User: What surface of the target does this minibinder cover?

Model: The target is RutF, an NADH-dependent FMN reductase from Pseudomonadota. The binder covers a patch of helices, strands and loops, where hydrophobic side chains and exposed backbone lie among several basic residues. No binder here has been made or tested, and all structures and binding effects are computed.

User: The target sequence is: MSTSSKLQLKTGSSMPRDNSSSEETLGLNRESFRNAMARLGGAVNVVTTDGPAGRGGFTATAVCSVSDTPPTLLVCLNRSASVYDLVKANGKICVNTLSPGQEDIAAIFGGKTPMTERFAVGTWSESRTGVPVLTNAVINFECSIVHSVEMGTHDVLFCRVLAADVDMTAGGLVYFDRRFHGLAASSPA

The 92-residue starting binder is: QRLSPRAQRLLDRFLENRDDPDYYSASGSGSGSSSSTSAAAVAAAAFAARLDASGADLSDEEAYERMLEYEEDVEDNFFFNGDGSSSSSYFN

Folding the sequences together gives this model.
Amino acid sequence: MSTSSKLQLKTGSSMPRDNSSSEETLGLNRESFRNAMARLGGAVNVVTTDGPAGRGGFTATAVCSVSDTPPTLLVCLNRSASVYDLVKANGKICVNTLSPGQEDIAAIFGGKTPMTERFAVGTWSESRTGVPVLTNAVINFECSIVHSVEMGTHDVLFCRVLAADVDMTAGGLVYFDRRFHGLAASSPA
Amino acid sequence: QRLSPRAQRLLDRFLENRDDPDYYSASGSGSGSSSSTSAAAVAAAAFAARLDASGADLSDEEAYERMLEYEEDVEDNFFFNGDGSSSSSYFN
Repeated sequence: MSTSSKLQLKTGSSMPRDNSSSEETLGLNRESFRNAMARLGGAVNVVTTDGPAGRGGFTATAVCSVSDTPPTLLVCLNRSASVYDLVKANGKICVNTLSPGQEDIAAIFGGKTPMTERFAVGTWSESRTGVPVLTNAVINFECSIVHSVEMGTHDVLFCRVLAADVDMTAGGLVYFDRRFHGLAASSPA
Repeated sequence: QRLSPRAQRLLDRFLENRDDPDYYSASGSGSGSSSSTSAAAVAAAAFAARLDASGADLSDEEAYERMLEYEEDVEDNFFFNGDGSSSSSYFN
């Protein structure tokens, strides 16, 4: 049947809230939302910090450009993350956009791995602002956090980009459909 | 990193169950021929390597349950940025 039959919508659908969920959406639930987000597609990053509160880092795909005047990106961060207090207190980060072959770094920084073990994987240098910078990443954005907004379980961190170092020979690493996909650089290695 | 036979068995068990959880889709070729790699496989392999390095005194079933927890935490953080909740440990 290719003829469209309108799905019958329940009139006045104010659904009672019978668990701690926010399931007042039109049939969306946690699983179906996560399945949709898995196919959005995004660069894989590890966000790092160091400073008065200590060293830490976390895995991120929710990173987006905001403006080029001034240079600004945003990073979402779960308020329950073990690194949340470090990131907020230090106020400076590096967004390390991963290249193919760095998938294990993404997994290590995305789990509850002890912090010293995380930085034992990969090769790290120190930025001009004193934060860890991943060697062989395709991009390193050195940032200061200039504003944050609470939204549900997360903060949206608005970050002024102070420097951006790009490896023009590196490929890209994309998370799509629960897989890591390597994208070749425009000029062959 | 070369995994111990135990860690490799746990990883193999994880991969088989995700590729065919209901046994209806036979163990198809899960690894693509392109430059893609299962994110769950990467997370499970990272856990297996840490299990070997930790020397933790876990039974095989406990280790497998922690591997499942680790992968789930990593997947959550791919969607929603982070590194898991504070004060958690997979090996104690």

What does the first step, N81D with D83Q in the loop after the binder's fourth helix, do?

Model: Predicted affinity falls. Binder N81 packs against target F58, A60, A62 and C76 and hydrogen-bonds to the backbone there; aspartate loses that network. Glutamine gives up binder D83's salt bridge to target R118 and its bonds to target S82. Either loss could be responsible. The starting design remains the parent, the best so far and the basis for further substitutions.

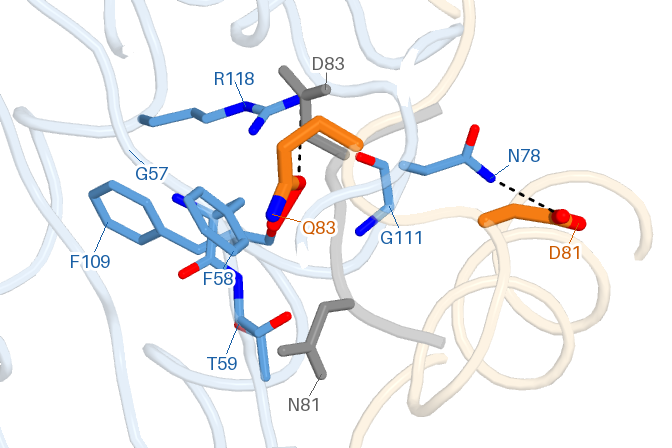
N81D and D83Q near target F58, T59, N78 and R118, with old side chains gray, new ones orange and target residues blue. In every panel, a dashed line is a polar contact in that particular model; the text counts only contacts that most of the models share.

User: What about N77R, in the fourth helix?

Model: It is predicted to be strongly deleterious and is dropped. The asparagine hydrogen-bonds to the backbone of target G110. Arginine loses that bond and brings a positive charge close to target K112, so repulsion probably adds to the cost.

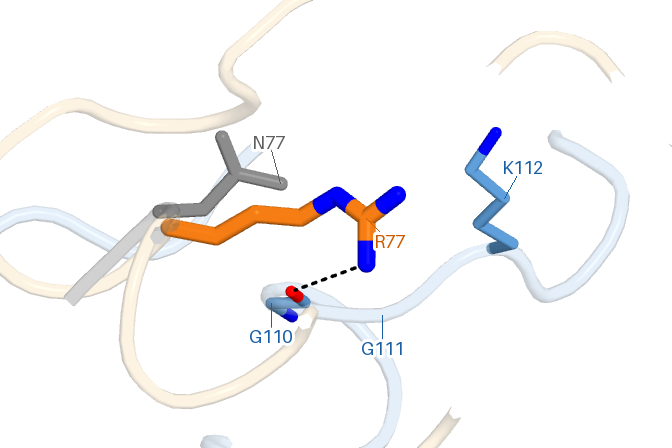
N77R beside target G110, G111 and K112.

User: And G84L with Y90F, in the binder's tail?

Model: Predicted affinity falls, so the parent stays. Binder G84 loses its backbone bond to target S82, and binder position 90 lets go of target K112. Leucine may fit poorly where glycine lets the loop bend, but the pair does not isolate that effect.

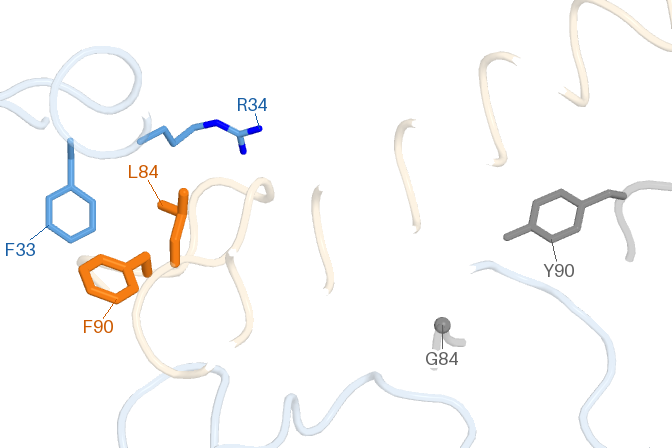
G84L and Y90F with target F33 and R34, the old binder overlaid on the new pose.

User: How do D76E and Y90Q fare?

Model: The pair is predicted to be neutral and is not kept. In the fourth helix, the longer glutamate retains the salt bridge to target R34 and also reaches target R30. Glutamine only grazes target K112, so a gain and a loss may cancel, or both may be minor.

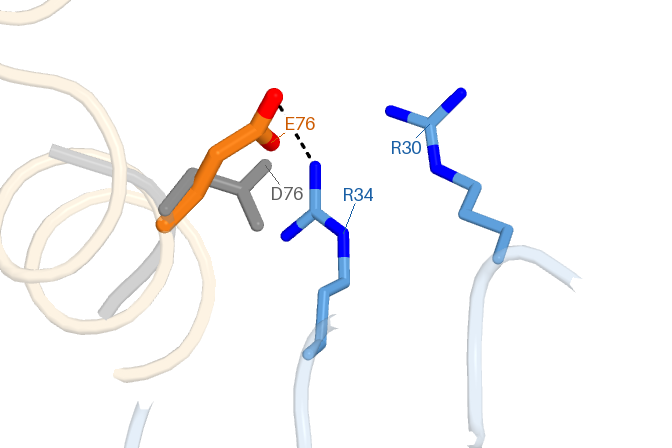
D76E with target R30 and R34.

User: What happens with the loop substitutions G30D and Y90V?

Model: Predicted affinity holds steady, and the parent is unchanged. Binder position 30 makes no lasting contact either way. Valine loses the tyrosine's hold on target K112, which suggests that this contact is dispensable.

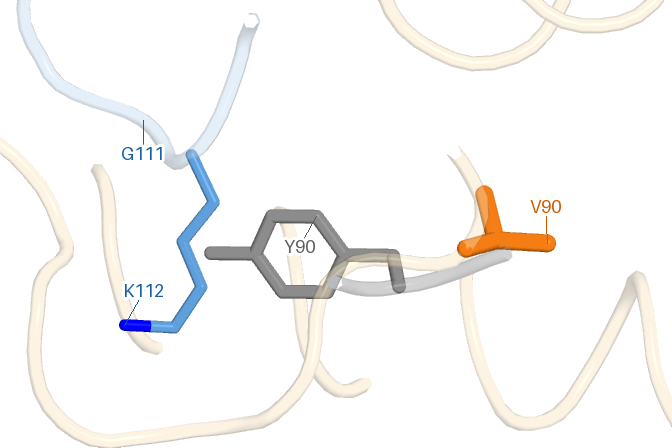
Y90V near target G111 and K112.

User: What about R50K in the third helix with E75R in the fourth?

Model: Predicted affinity falls sharply, and the pair is discarded. No reliable pose emerges, so the new contacts are unknown. In the parent, binder R50 pairs with target E117, and binder E75 with target R34 and R178. Reversing the charge beside those arginines is a plausible cause, though lysine may contribute.

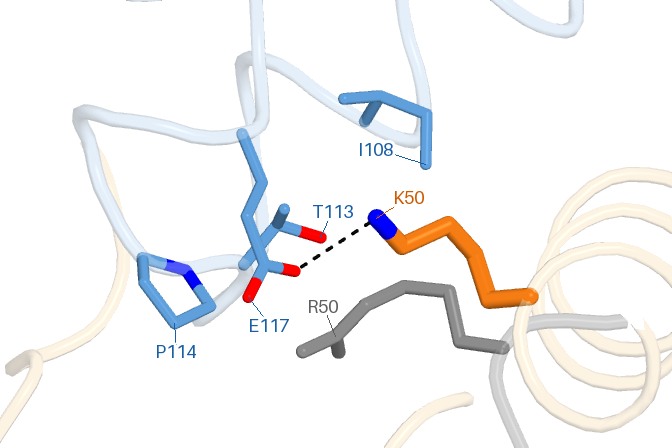
R50K with target I108, T113, P114 and E117.

User: And T37V, in the binder's strand, with R50L?

Model: This step is predicted to be beneficial and becomes the parent. Valine keeps the backbone bond to target F180 and adds packing against that residue. Leucine trades the salt bridge to target E117 for packing on target I108, T113 and E117. Both add nonpolar contact, a likely reason for the gain, though neither can be credited alone.

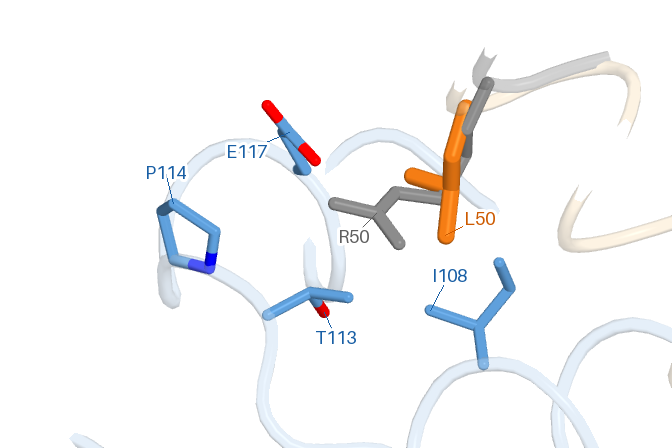
R50L against target I108, T113, P114 and E117.

User: What does E69K, in the fourth helix, do alongside N81W?

Model: Predicted affinity drops steeply, and neither is kept. Binder position 69 has no stable contact before or after. Tryptophan loses the asparagine's packing and backbone bonds around target T61, A62 and C76, and only brushes target N78 and H154. Its ring is probably too large for that niche.

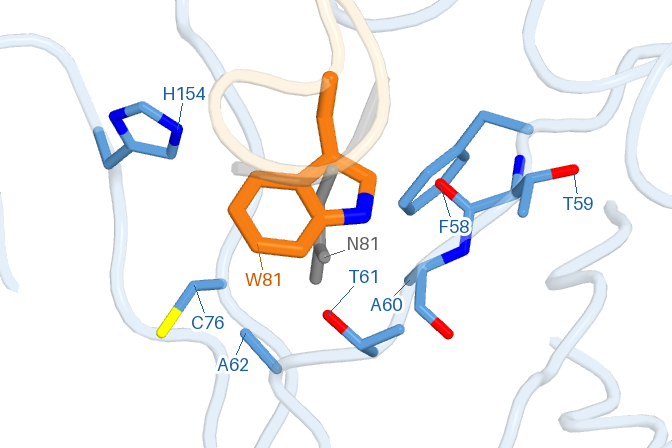
N81W near target F58, T61, A62, C76 and H154.

User: What about F79L alone, in the fourth helix?

Model: Predicted affinity rises, making this the new parent. Leucine keeps the phenylalanine's packing on target R34, A38 and Y175 and adds target M37. Nearby, binder F78 gains contact with target A107. A smaller, more flexible hydrophobic group seems to fit this surface better.

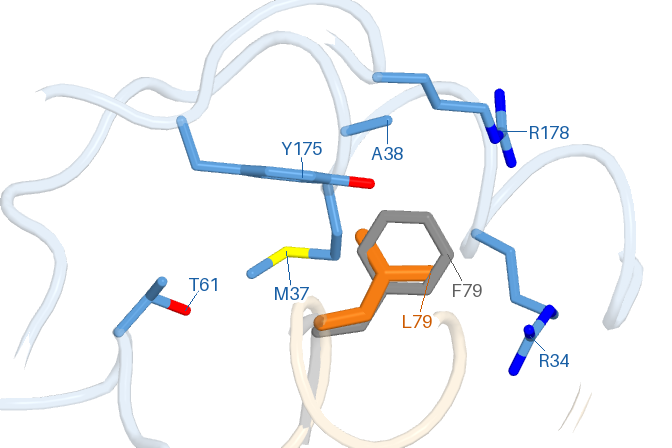
F79L among target R34, M37, A38 and Y175.

User: And V42M, in the third helix, with N81M?

Model: The combination is predicted to be deleterious, so the parent stands. Binder M42 keeps contact with target E103 and F180 and adds target D104. Binder M81, however, loses the asparagine's network, as its side chain cannot donate those hydrogen bonds. That is the likelier cause.

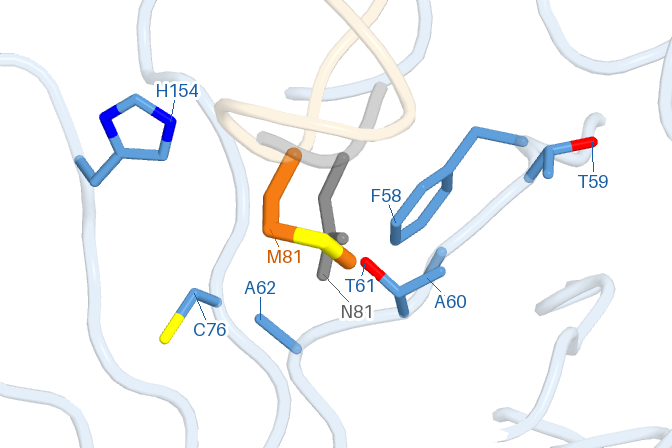
N81M near target A60, T61, A62, C76 and H154.

User: How about Y23W, in the second helix, with Y90E?

Model: The predicted effect is neutral, and the pair is set aside. Either ring at binder position 23 just skims target R179. Glutamate loses the tyrosine's packing on target K112, again suggesting that binder position 90 matters little.

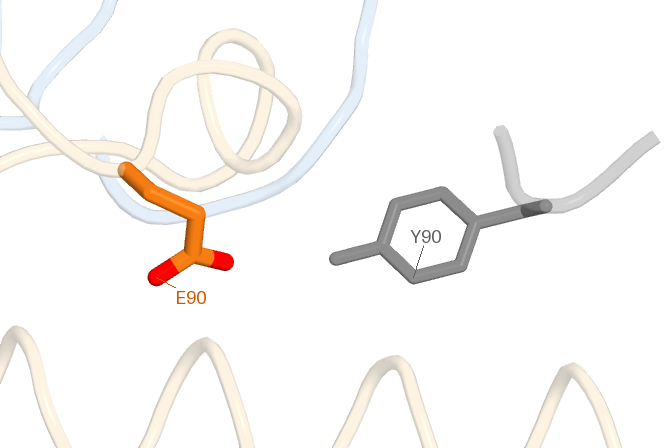
Y90E with the old binder overlaid on the new pose and no target residue close enough to draw.

User: What follows from S27Y in the second helix and F78L in the fourth?

Model: They are predicted to be beneficial, and both enter the parent. The new tyrosine only grazes target E103. Leucine keeps the packing on target T59, Y175 and F180 and the backbone bond to target T61, while losing target A106 and A107. Binder Y70 regains a hydrogen bond to target T113. The smaller residue may let its neighbors settle, but the contacts do not clearly explain the gain or assign it to either substitution.

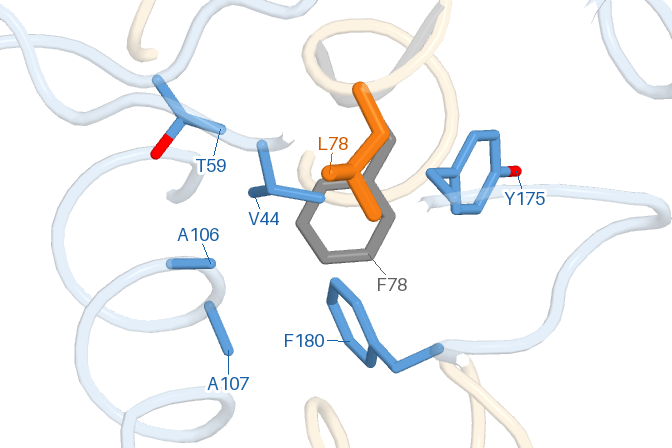
F78L among target T59, A106, A107, Y175 and F180.

User: And L50M with D83E?

Model: Predicted affinity barely moves, so the parent stays. Methionine still packs on target I108 and T113. Glutamate shifts away from target F58 and V83 but keeps the salt bridge to target R118 and the bonds to target S82. Preserving each position's chemistry probably explains the tolerance.

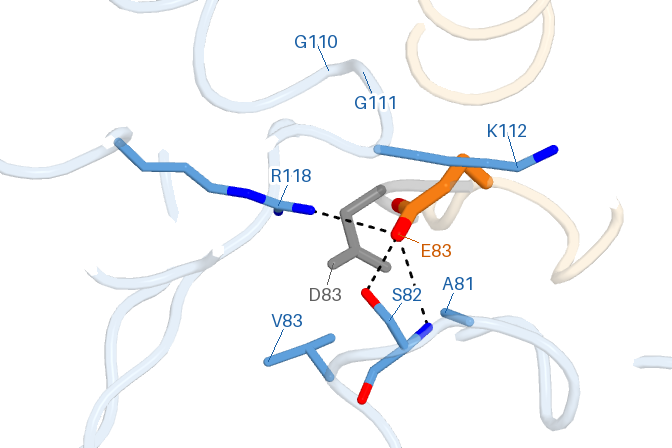
D83E with target A81, S82, K112 and R118.

User: What about D22E in a loop and A43I in the third helix?

Model: This step is predicted to be neutral and is not carried forward. Glutamate loses the aspartate's salt bridge to target R179, while isoleucine, like alanine, hardly reaches target A107. A new salt bridge from binder E69 to target K112 may compensate.

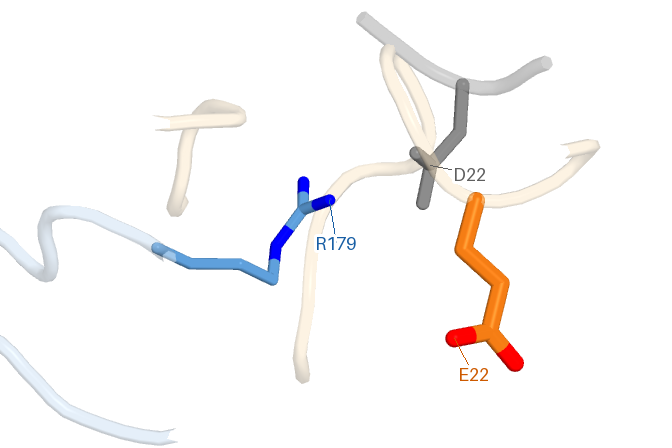
D22E near target R179, with the old binder overlaid on the new pose.

User: What do A46G, in the third helix, and G84S do?

Model: Predicted affinity is about the same, leaving the parent in place. Glycine removes packing on target I108, and serine loses the backbone bond to target S82. That bond therefore seems optional, and the earlier fall with G84L may reflect leucine's bulk.

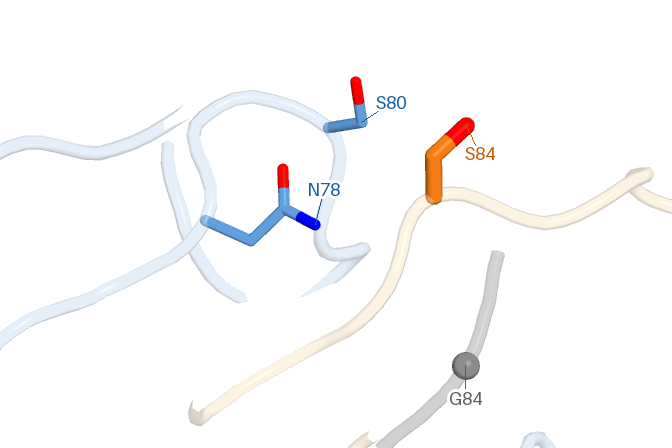
G84S near target N78 and S80, with the old binder overlaid on the new pose.

User: And S88D, in the tail?

Model: It is predicted to be neutral and is not adopted. Serine's backbone bond to target K112 disappears, and aspartate only brushes that lysine. Opposite charges seem to offer little without a steady pairing.

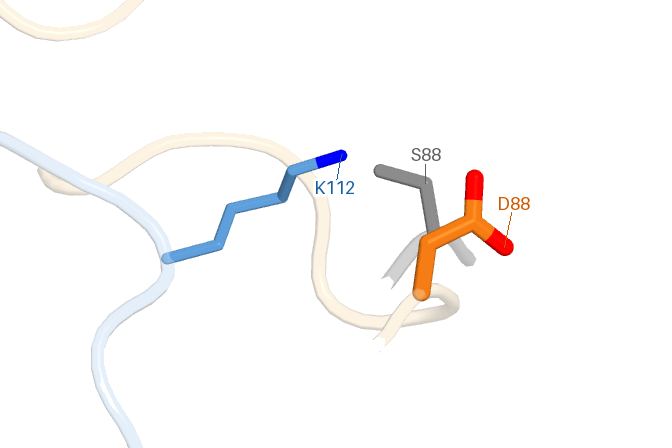
S88D near target K112.

User: Which design is best overall?

Model: The one carrying S27Y, T37V, R50L, F78L and F79L. Its predicted affinity is far above the start's, and its modelled interface is confident.

Its sequence is: QRLSPRAQRLLDRFLENRDDPDYYSAYGSGSGSSSSVSAAAVAAAAFAALLDASGADLSDEEAYERMLEYEEDVEDNLLFNGDGSSSSSYFN

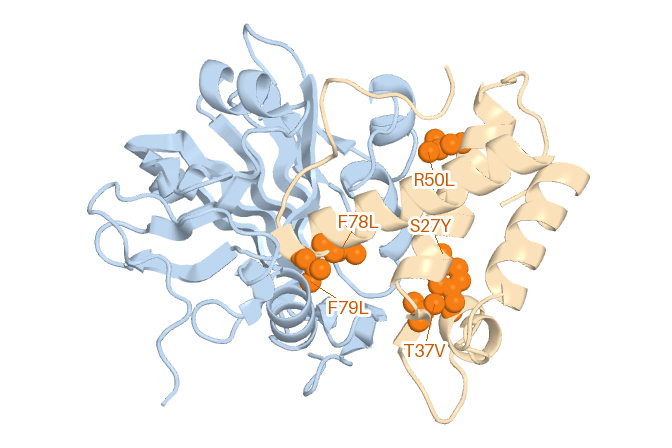
The final complex, with the target pale blue, the binder pale orange and side chains that differ from the start as orange spheres.

User: What does this target want from a binder?

Model: The predictions favor compact hydrophobic side chains: leucine at binder 79 against target M37, A38 and Y175, leucine at 78 and valine at 37 against target F180, and leucine or methionine at 50 against target I108. Only the gain at 79 is isolated.

They also favor asparagine at binder 77 and 81 to bond with target backbone, and acids at binder 75, 76 and 83 facing target R178, R34 and R118. Binder 90 appears tolerant.

They disfavor arginine at binder 77. With less certainty, because those substitutions come in pairs, they disfavor a positive charge at binder 75, replacing the asparagine at 81, removing the charge at 83 and adding bulk at 84.